Interviewer: What surface does this minibinder cover on its target, a bacterial OsmC family protein?

The target sequence is: MSDTAQKMHFHVQAQRVDAHGSLAHCKEAKLELDTDLAGRKDAFNPAELLLAAVSACMLKGIERVTPMLNFELRSVEIHLHGIRQDVPPKMESINYEIIVDTDEPDRKLELLHNNVRKYGTVFNTVAPGTILQGTIKRKH

The 83-residue starting binder is: LQKMLDRLYDKGIITQEEADALANALVDFAYNFQRHGGKSAQFRRAADAVEAALERLVAKYGDEEIREFLATFRRRRRELSRQ

Predicted starting complex, target first:
């Protein structure tokens, strides 16, 4: 009990809906899961959900760190590409590209990238299990 | 605080390596305040690191703008330490 009093806790509940999908619940949010063995075009499968979690981690880190660096950010988007291996089954690699629209110098882009990685919970959880690499670059 | 750092670097008063190290220390300072509050050991350690870095720069360069930065940092640190 005391071990949990000072740590952040997260809870998700998910259940099978049918052979084509499942539903996850967290707080007041719902998320459709592609658990169809044939795959489907209108929901994220487990690998895609992992990439989405990594992207959300980096985007939230960017929201946290940019004011700390006095970094003026007009827009940001992240592109992720995961490659799966068969033996053992896991993500062999996850490559990302962070694209920022800003007038900040390249030096501060690298400061932003380094600090987002440093403080990213999901990023640092995933990194030991896959080749997690990427870059930050200026839009245009 | 980051604006003061940016001015020192832009004027060529400190090196890029020194500016980046100080920028990272200031992020650590802000992060640990946000995460743990101003009365925590984690905040105190992060604040000590910023102050030590600024003291080293004052000693190295003897620059009045760096002295002003250190004084400003000390005032901000005192303010946050009450929270």
């Amino acid at each position: 009990m005391s071990d949990t009093a000072q740590k952040m806790h997260f809870h998700v509940q998910a259940q099978r809906v049918d052979a084509h999908g499942s539903l996850a619940h967290c707080k007041e949010a719902k998320l459709e899961l592609d658990t169809d063995l044939a795959g489907r075009k209108d929901a994220f499968n487990p690998a895609e959900l992992l990439l989405a979690a990594v992207s959300a981690c980096m985007l939230k880190g960017i929201e946290r760190v940019t004011p700390m660096l006095n970094f003026e950010l007009r827009s940001v988007e992240i592109h992720l590409h995961g490659i799966r291996q068969d033996v053992p089954p896991k993500m062999e690699s996850i490559n990302y590209e962070i694209i920022v629209d800003t007038d900040e110098p390249d030096r501060k882009l690298e400061l932003l990238h380094n600090n987002v990685r440093k403080y990213g919970t999901v990023f640092n959880t995933v990194a030991p299990g896959t080749i997690l690499q990427g870059t930050i670059k200026r839009k245009h | 605080l980051q604006k003061m750092l940016d001015r020192l670097y832009d004027k060529g008063i400190i090196t890029q390596e020194e500016a980046d190290a100080l920028a990272n220390a200031l992020v650590d300072f802000a992060y640990n305040f946000q995460r743990h509050g101003g009365k925590s050991a984690q905040f105190r350690r992060a604040a000590d690191a910023v102050e030590a870095a600024l003291e080293r720069l004052v000693a190295k360069y003897g620059d009045e703008e760096i002295r002003e930065f250190l004084a400003t940092f000390r005032r901000r640190r005192r303010e946050l330490s009450r929270q």

Designer: It covers a mostly helical patch. Target M68, L69 and L111 offer hydrophobic surface, R64, R107 and K108 carry positive charge, and N115 and Y119 can form hydrogen bonds. The binder meets them with its first two helices. Every structure and binding effect here comes from calculation, with nothing measured.

Interviewer: The starting binder is our template until a mutant betters it. What happens with Q to N at position 2 and D to L at position 28?

Designer: Predicted affinity falls sharply. In helix 1, binder N2 keeps the hydrogen bond to the backbone of target M68. In helix 2, binder L28 rests against target Y119 but loses aspartate's hydrogen bond to it and its salt bridge to target K118. Those polar losses are a plausible cause, though neither edit is isolated.

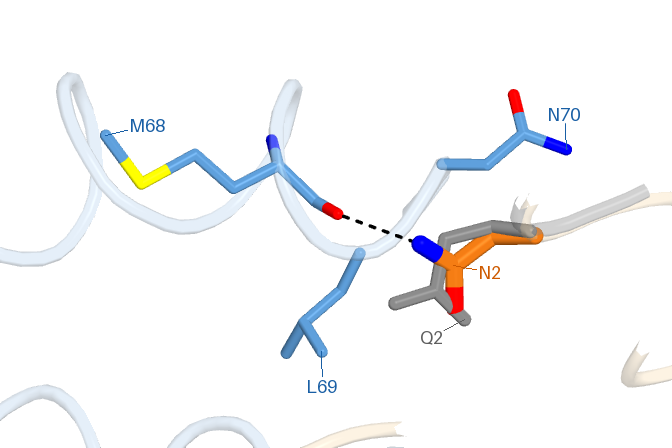
Q to N at position 2 beside target M68, L69 and N70, with the old side chain gray, the new orange and target residues blue. Here and below, any dashes link polar atoms that lie close in one sampled model; the text counts only contacts that most of the models share.

Interviewer: What about R to M at position 35 and L to R at position 80?

Designer: Predicted binding is improved, and this mutant becomes the template. Binder position 35, in helix 2, goes from grazing target Q6 to grazing target M8 and R64, while position 80, in helix 4, has no lasting contact. Removing positive charge near target R64 might help, but such faint contacts explain little.

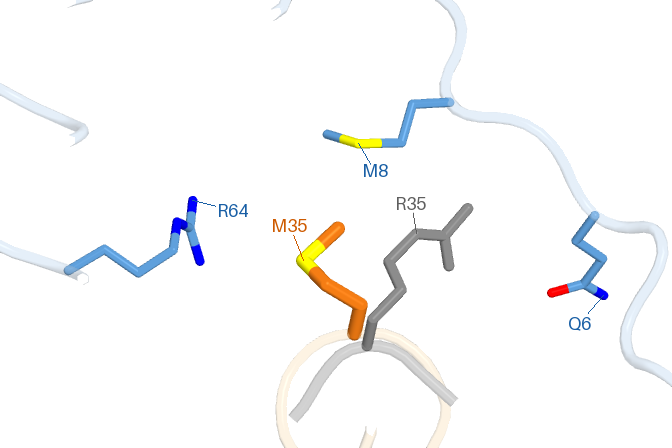
R to M at position 35, with target Q6, M8 and R64.

Interviewer: And A to G at position 19 with D to G at position 20?

Designer: The calculation strongly disfavors them. Binder D20 lies against target R107 and L111 and forms a salt bridge with the arginine. Glycine only brushes L111, and binder Q16 and position 19 also lose touch with R107. Adjacent glycines may loosen helix 2 as well.

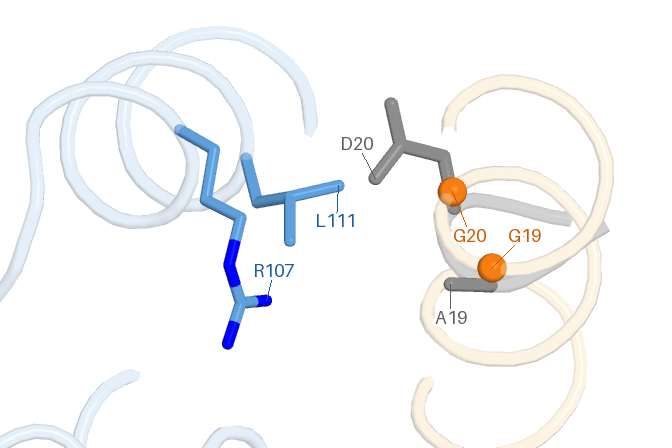
D to G at position 20 and A to G at position 19, with target R107 and L111.

Interviewer: How do Q to T at position 2 and D to Y at position 20 fare?

Designer: Predicted binding is greatly reduced. Threonine preserves the bond to the target M68 backbone. Tyrosine settles against target E110 and L111, giving up the salt bridge to R107, which suggests that bulk cannot replace that charge pair.

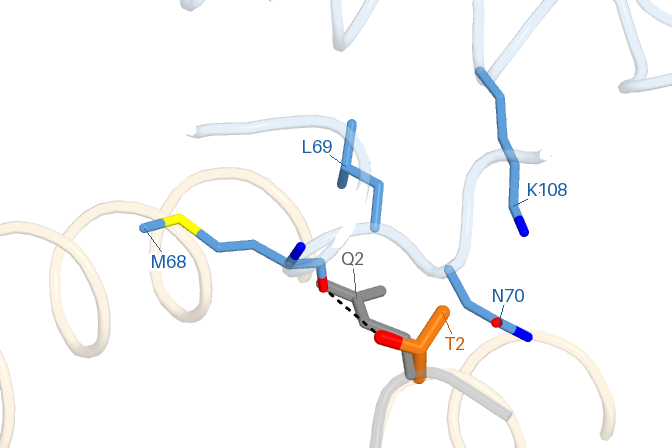
Q to T at position 2, with target M68, L69, N70 and K108.

Interviewer: What of Q to I at position 2 and A to W at position 23?

Designer: Predicted affinity falls a long way. Isoleucine's side chain cannot hydrogen bond to target M68. Tryptophan reaches target L69 as well as alanine's partner L111, but binder N24 loses its bond to target N115, and binder V27 leaves M68. The large ring may wedge the surfaces apart.

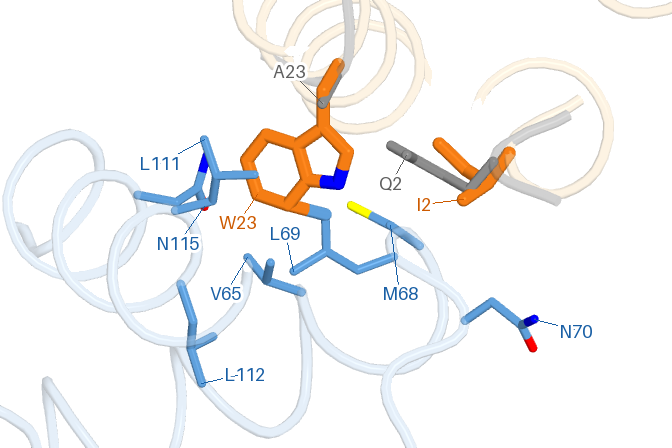
Q to I at position 2 and A to W at position 23, with target M68, L69, L111 and N115.

Interviewer: And H to G at position 36 with A to P at position 41?

Designer: Predicted binding is essentially unchanged, so the template stays. These positions, in helices 2 and 3, have no stable contact with the target before or after.

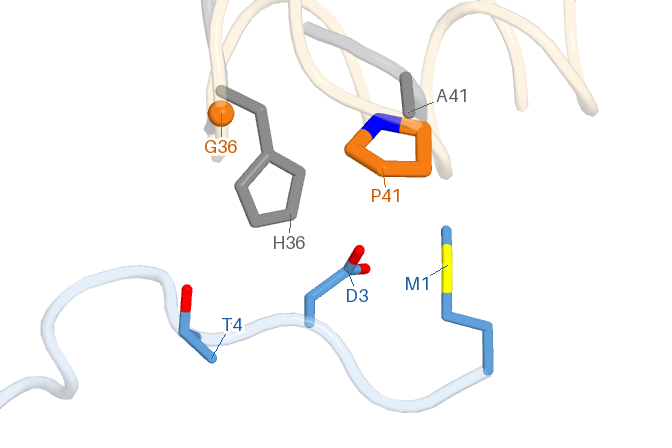
A to P at position 41 and H to G at position 36, with target M1, D3 and T4.

Interviewer: What follows from K to Q at position 3 and V to M at position 27?

Designer: Predicted affinity falls. Binder position 3 loosens its contact with target N70. Methionine keeps valine's target partners, M68, L69 and N115, yet the hydrogen bonds from binder Q2 and N24 disappear. Perhaps the longer side chain displaces its neighbors.

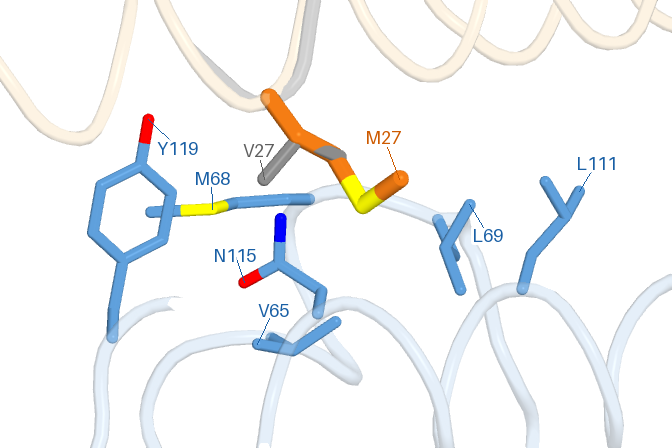
V to M at position 27, with target M68, L69 and N115.

Interviewer: How about Q to E at position 16 and A to E at position 30?

Designer: The calculation has no real preference, and neither edit is kept. Binder position 16 still meets target R107, without gaining a salt bridge, and position 30 still meets target M68. Glutamate's methylene groups may supply enough surface for both contacts.

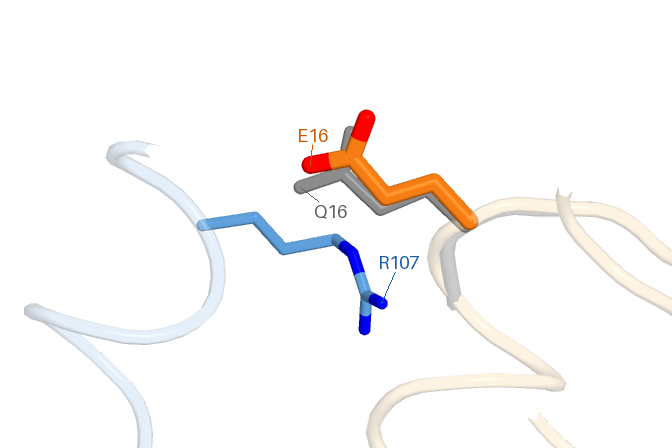
Q to E at position 16, with target R107.

Interviewer: And A to Q at position 19 with V to K at position 27?

Designer: Predicted binding is severely reduced. The mutant cannot be placed reliably on the target, so its contacts are unknown. Binder A19 only skims target R107, whereas V27 nestles against target M68 and L69, where burying a charge would probably be costly.

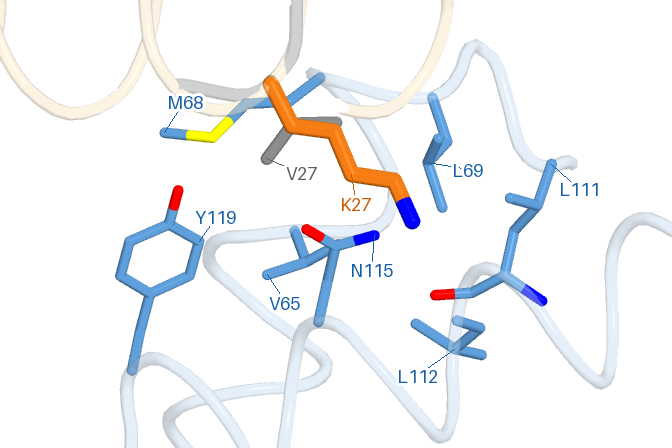
V to K at position 27, laid onto the template's pose, with target M68, L69, L111 and N115.

Interviewer: What do Q to S at position 2 and R to Y at position 44 give?

Designer: Predicted affinity holds about level, and the template stands. Like glutamine, serine bonds to the target M68 backbone and touches L69, so a small polar residue seems sufficient. Binder position 44, in helix 3, stays out of the interface.

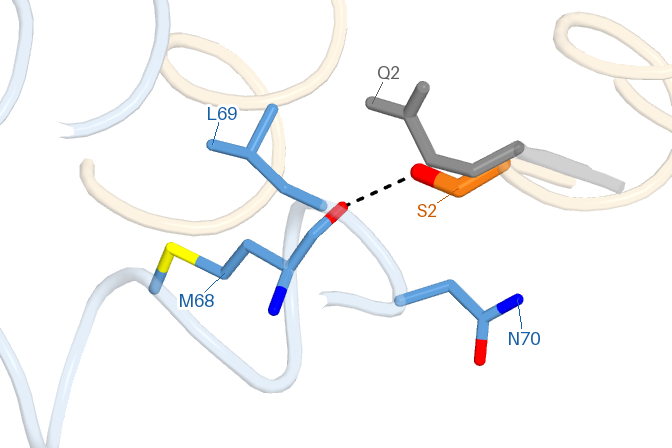
Q to S at position 2, with target M68, L69 and N70.

Interviewer: What about D to P at position 20 and A to L at position 30?

Designer: This mutant is heavily disfavored by the calculation. Leucine retains alanine's contact with target M68. Proline loses the salt bridge to target R107 and may distort helix 2, since it lacks a backbone amide hydrogen. Binder Q2 also loses its hydrogen bond.

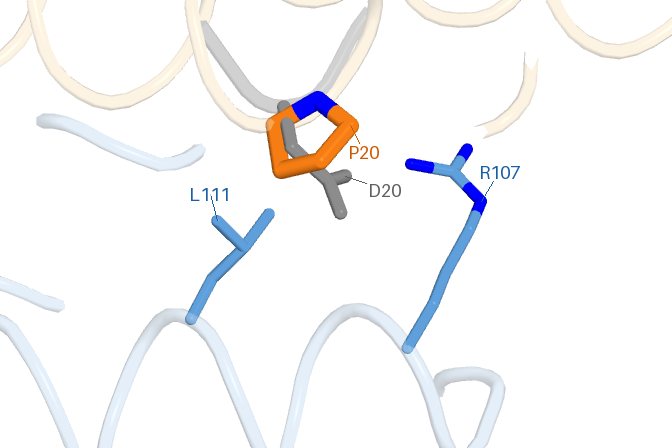
D to P at position 20, with target R107 and L111.

Interviewer: And Q to M at position 2 with Y to Q at position 9?

Designer: Predicted binding is reduced. Methionine touches target L69 and N70 but forfeits the bond to M68. In helix 1, binder Q9 keeps tyrosine's contact with target R107 and adds a hydrogen bond, apparently too little to offset the lost backbone bond or aromatic ring.

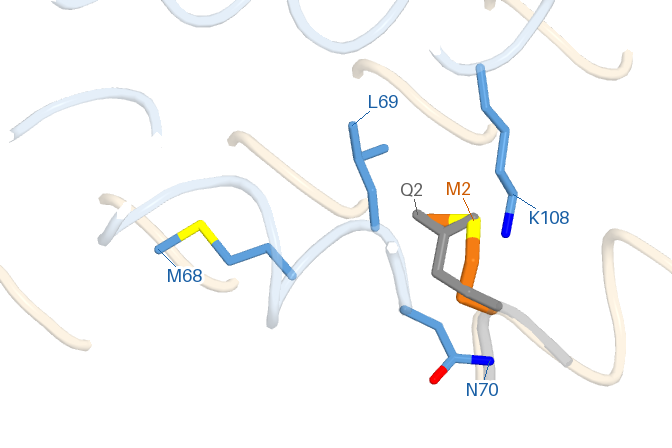
Q to M at position 2, with target M68, L69, N70 and K108.

Interviewer: How do Q to F at position 2 and M to W at position 35 compare?

Designer: Predicted affinity falls steeply. Phenylalanine lies on target M68 and L69 without the hydrogen bond, and tryptophan leans more firmly on target M8. Binder V27 and Y31 lose target M68, and binder Q34 loses its bond to target R64, so the added bulk may disturb the fit.

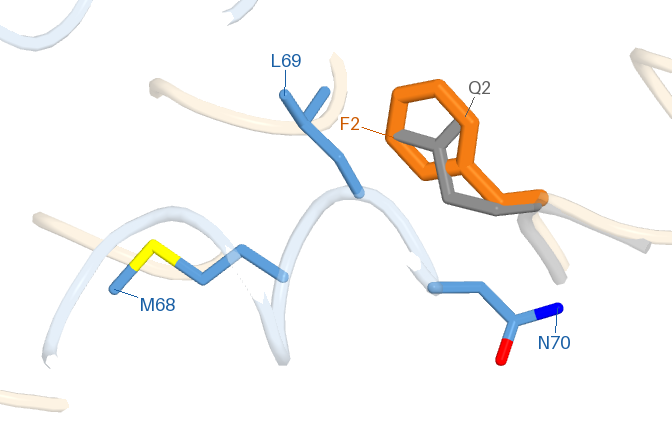
Q to F at position 2, with target M68, L69 and N70.

Interviewer: And N to Q at position 32 with V to A at position 50?

Designer: The calculation favors this mutant, which becomes the template. Neither position, in helices 2 and 3, holds a contact with the target, so the interface does not explain the gain. Both new residues generally suit helices better, which might steady the fold.

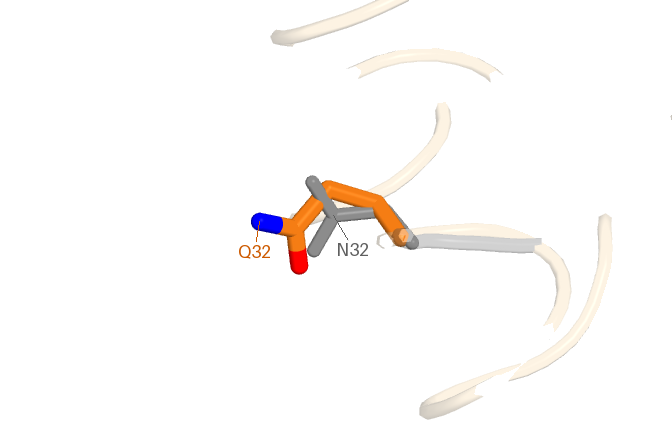
N to Q at position 32, with no target residue near enough to draw.

Interviewer: What happens with Q to V at position 2 and Y to K at position 9?

Designer: There is a large fall in predicted affinity. Valine drops the bond to target M68, and lysine puts a positive charge beside target R107, where the tyrosine rests in the template. Repulsion probably compounds the missing bond.

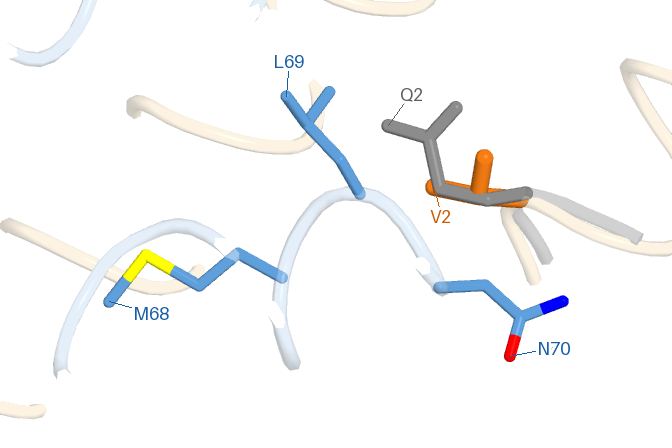
Q to V at position 2, with target M68, L69 and N70.

Interviewer: What of D to S at position 20 and A to W at position 23?

Designer: Predicted binding is much reduced. No trustworthy pose emerges, so I can only infer that serine gives up the charge pairing with target R107 while tryptophan crowds target L111.

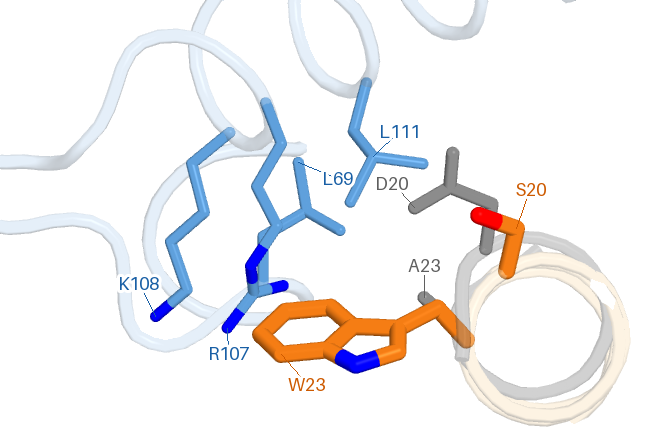
A to W at position 23 and D to S at position 20, with target L69, R107, K108 and L111.

Interviewer: And Q to D at position 16 with Q to L at position 34?

Designer: The pair is disfavored by the calculation. Aspartate loses contact with target R107 despite its complementary charge, perhaps because it is shorter than glutamine or glutamate. Leucine still touches target R64, but loses the hydrogen bond to it and the contact with target M68.

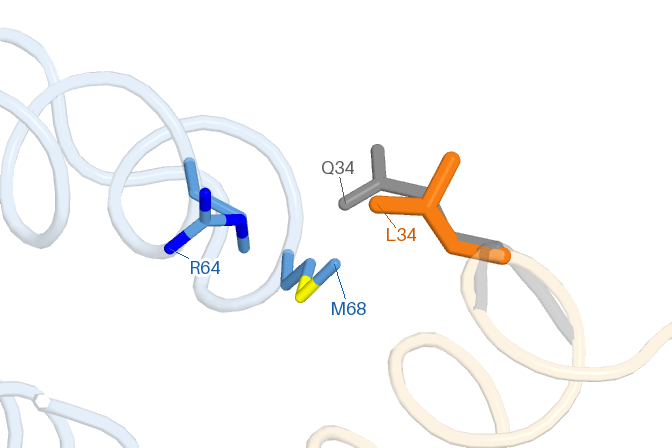
Q to L at position 34, with target R64 and M68.

Interviewer: How about Y to H at position 31 and Q to V at position 34?

Designer: Predicted affinity falls substantially. Binder Y31 spans target R64, M68 and Y119, while the smaller histidine misses R64. Valine also leaves R64 and only grazes M68. Releasing that arginine from both helix 2 residues is a likely cause.

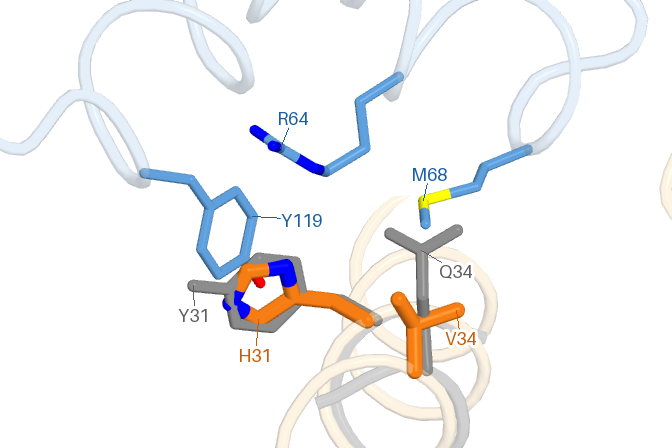
Y to H at position 31 and Q to V at position 34, with target R64, M68 and Y119.

Interviewer: And A to P at position 41 with F to L at position 69 of the binder?

Designer: Predicted affinity rises, and both edits enter the template. These positions, in helices 3 and 4, make no persistent target contact, leaving the gain unexplained. The same proline brings no gain alongside binder G36, which hints at the leucine, but the backgrounds differ.

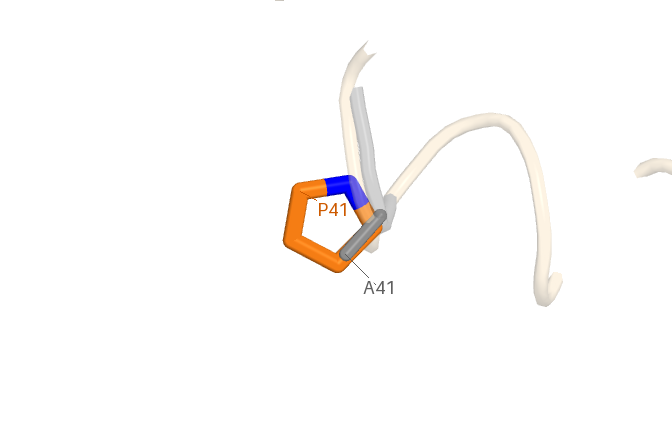
A to P at position 41, with no target residue close enough to show.

Interviewer: Which design comes out best overall?

Designer: That latest template does, with this sequence: LQKMLDRLYDKGIITQEEADALANALVDFAYQFQMHGGKSPQFRRAADAAEAALERLVAKYGDEEIRELLATFRRRRRERSRQ

Its predicted binding is greatly improved over the start, and its interface is modelled with confidence. Its new residues are Q32, M35, P41, A50, L69 and R80, all outside the main contacts.

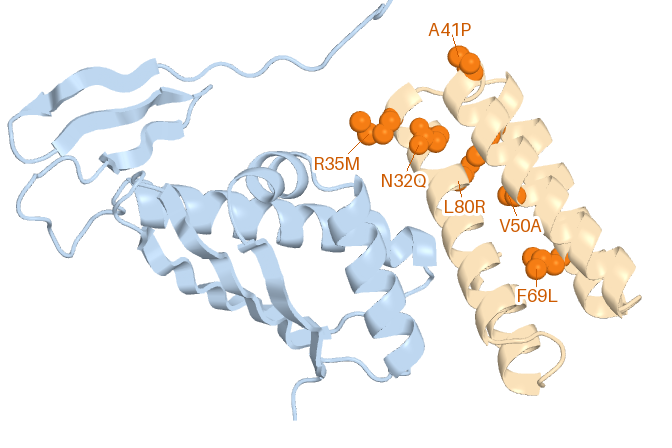
The whole final complex, with the target pale blue, the binder pale orange and side chains that differ from the start as orange spheres.

Interviewer: So what does this target want from a binder?

Designer: The predictions favor acidic residues facing its basic patch: binder D6 pairs with target R107 and K108, and binder D20 with R107, while binder Y9 and Q16 lie against that arginine. Over target M68, L69 and L111, they favor compact hydrophobic residues, binder A23 and V27, with position 30 accepting alanine or glutamate. The broad ring of binder Y31 covers target R64, M68 and Y119.

They also favor hydrogen bonds around that center: binder N24 to target N115, binder D28 to target Y119, binder Q34 to target R64, and glutamine or serine at binder position 2 to the target M68 backbone.

Because the edits come in pairs, individual blame is inferred. Still, the predictions argue against removing binder D20 or D28, putting lysine at 9 or 27, adding bulk at 23 or 27, shrinking the ring at 31, or making positions 2 and 34 hydrophobic. They favor keeping the contact residues and seeking gains elsewhere in the binder.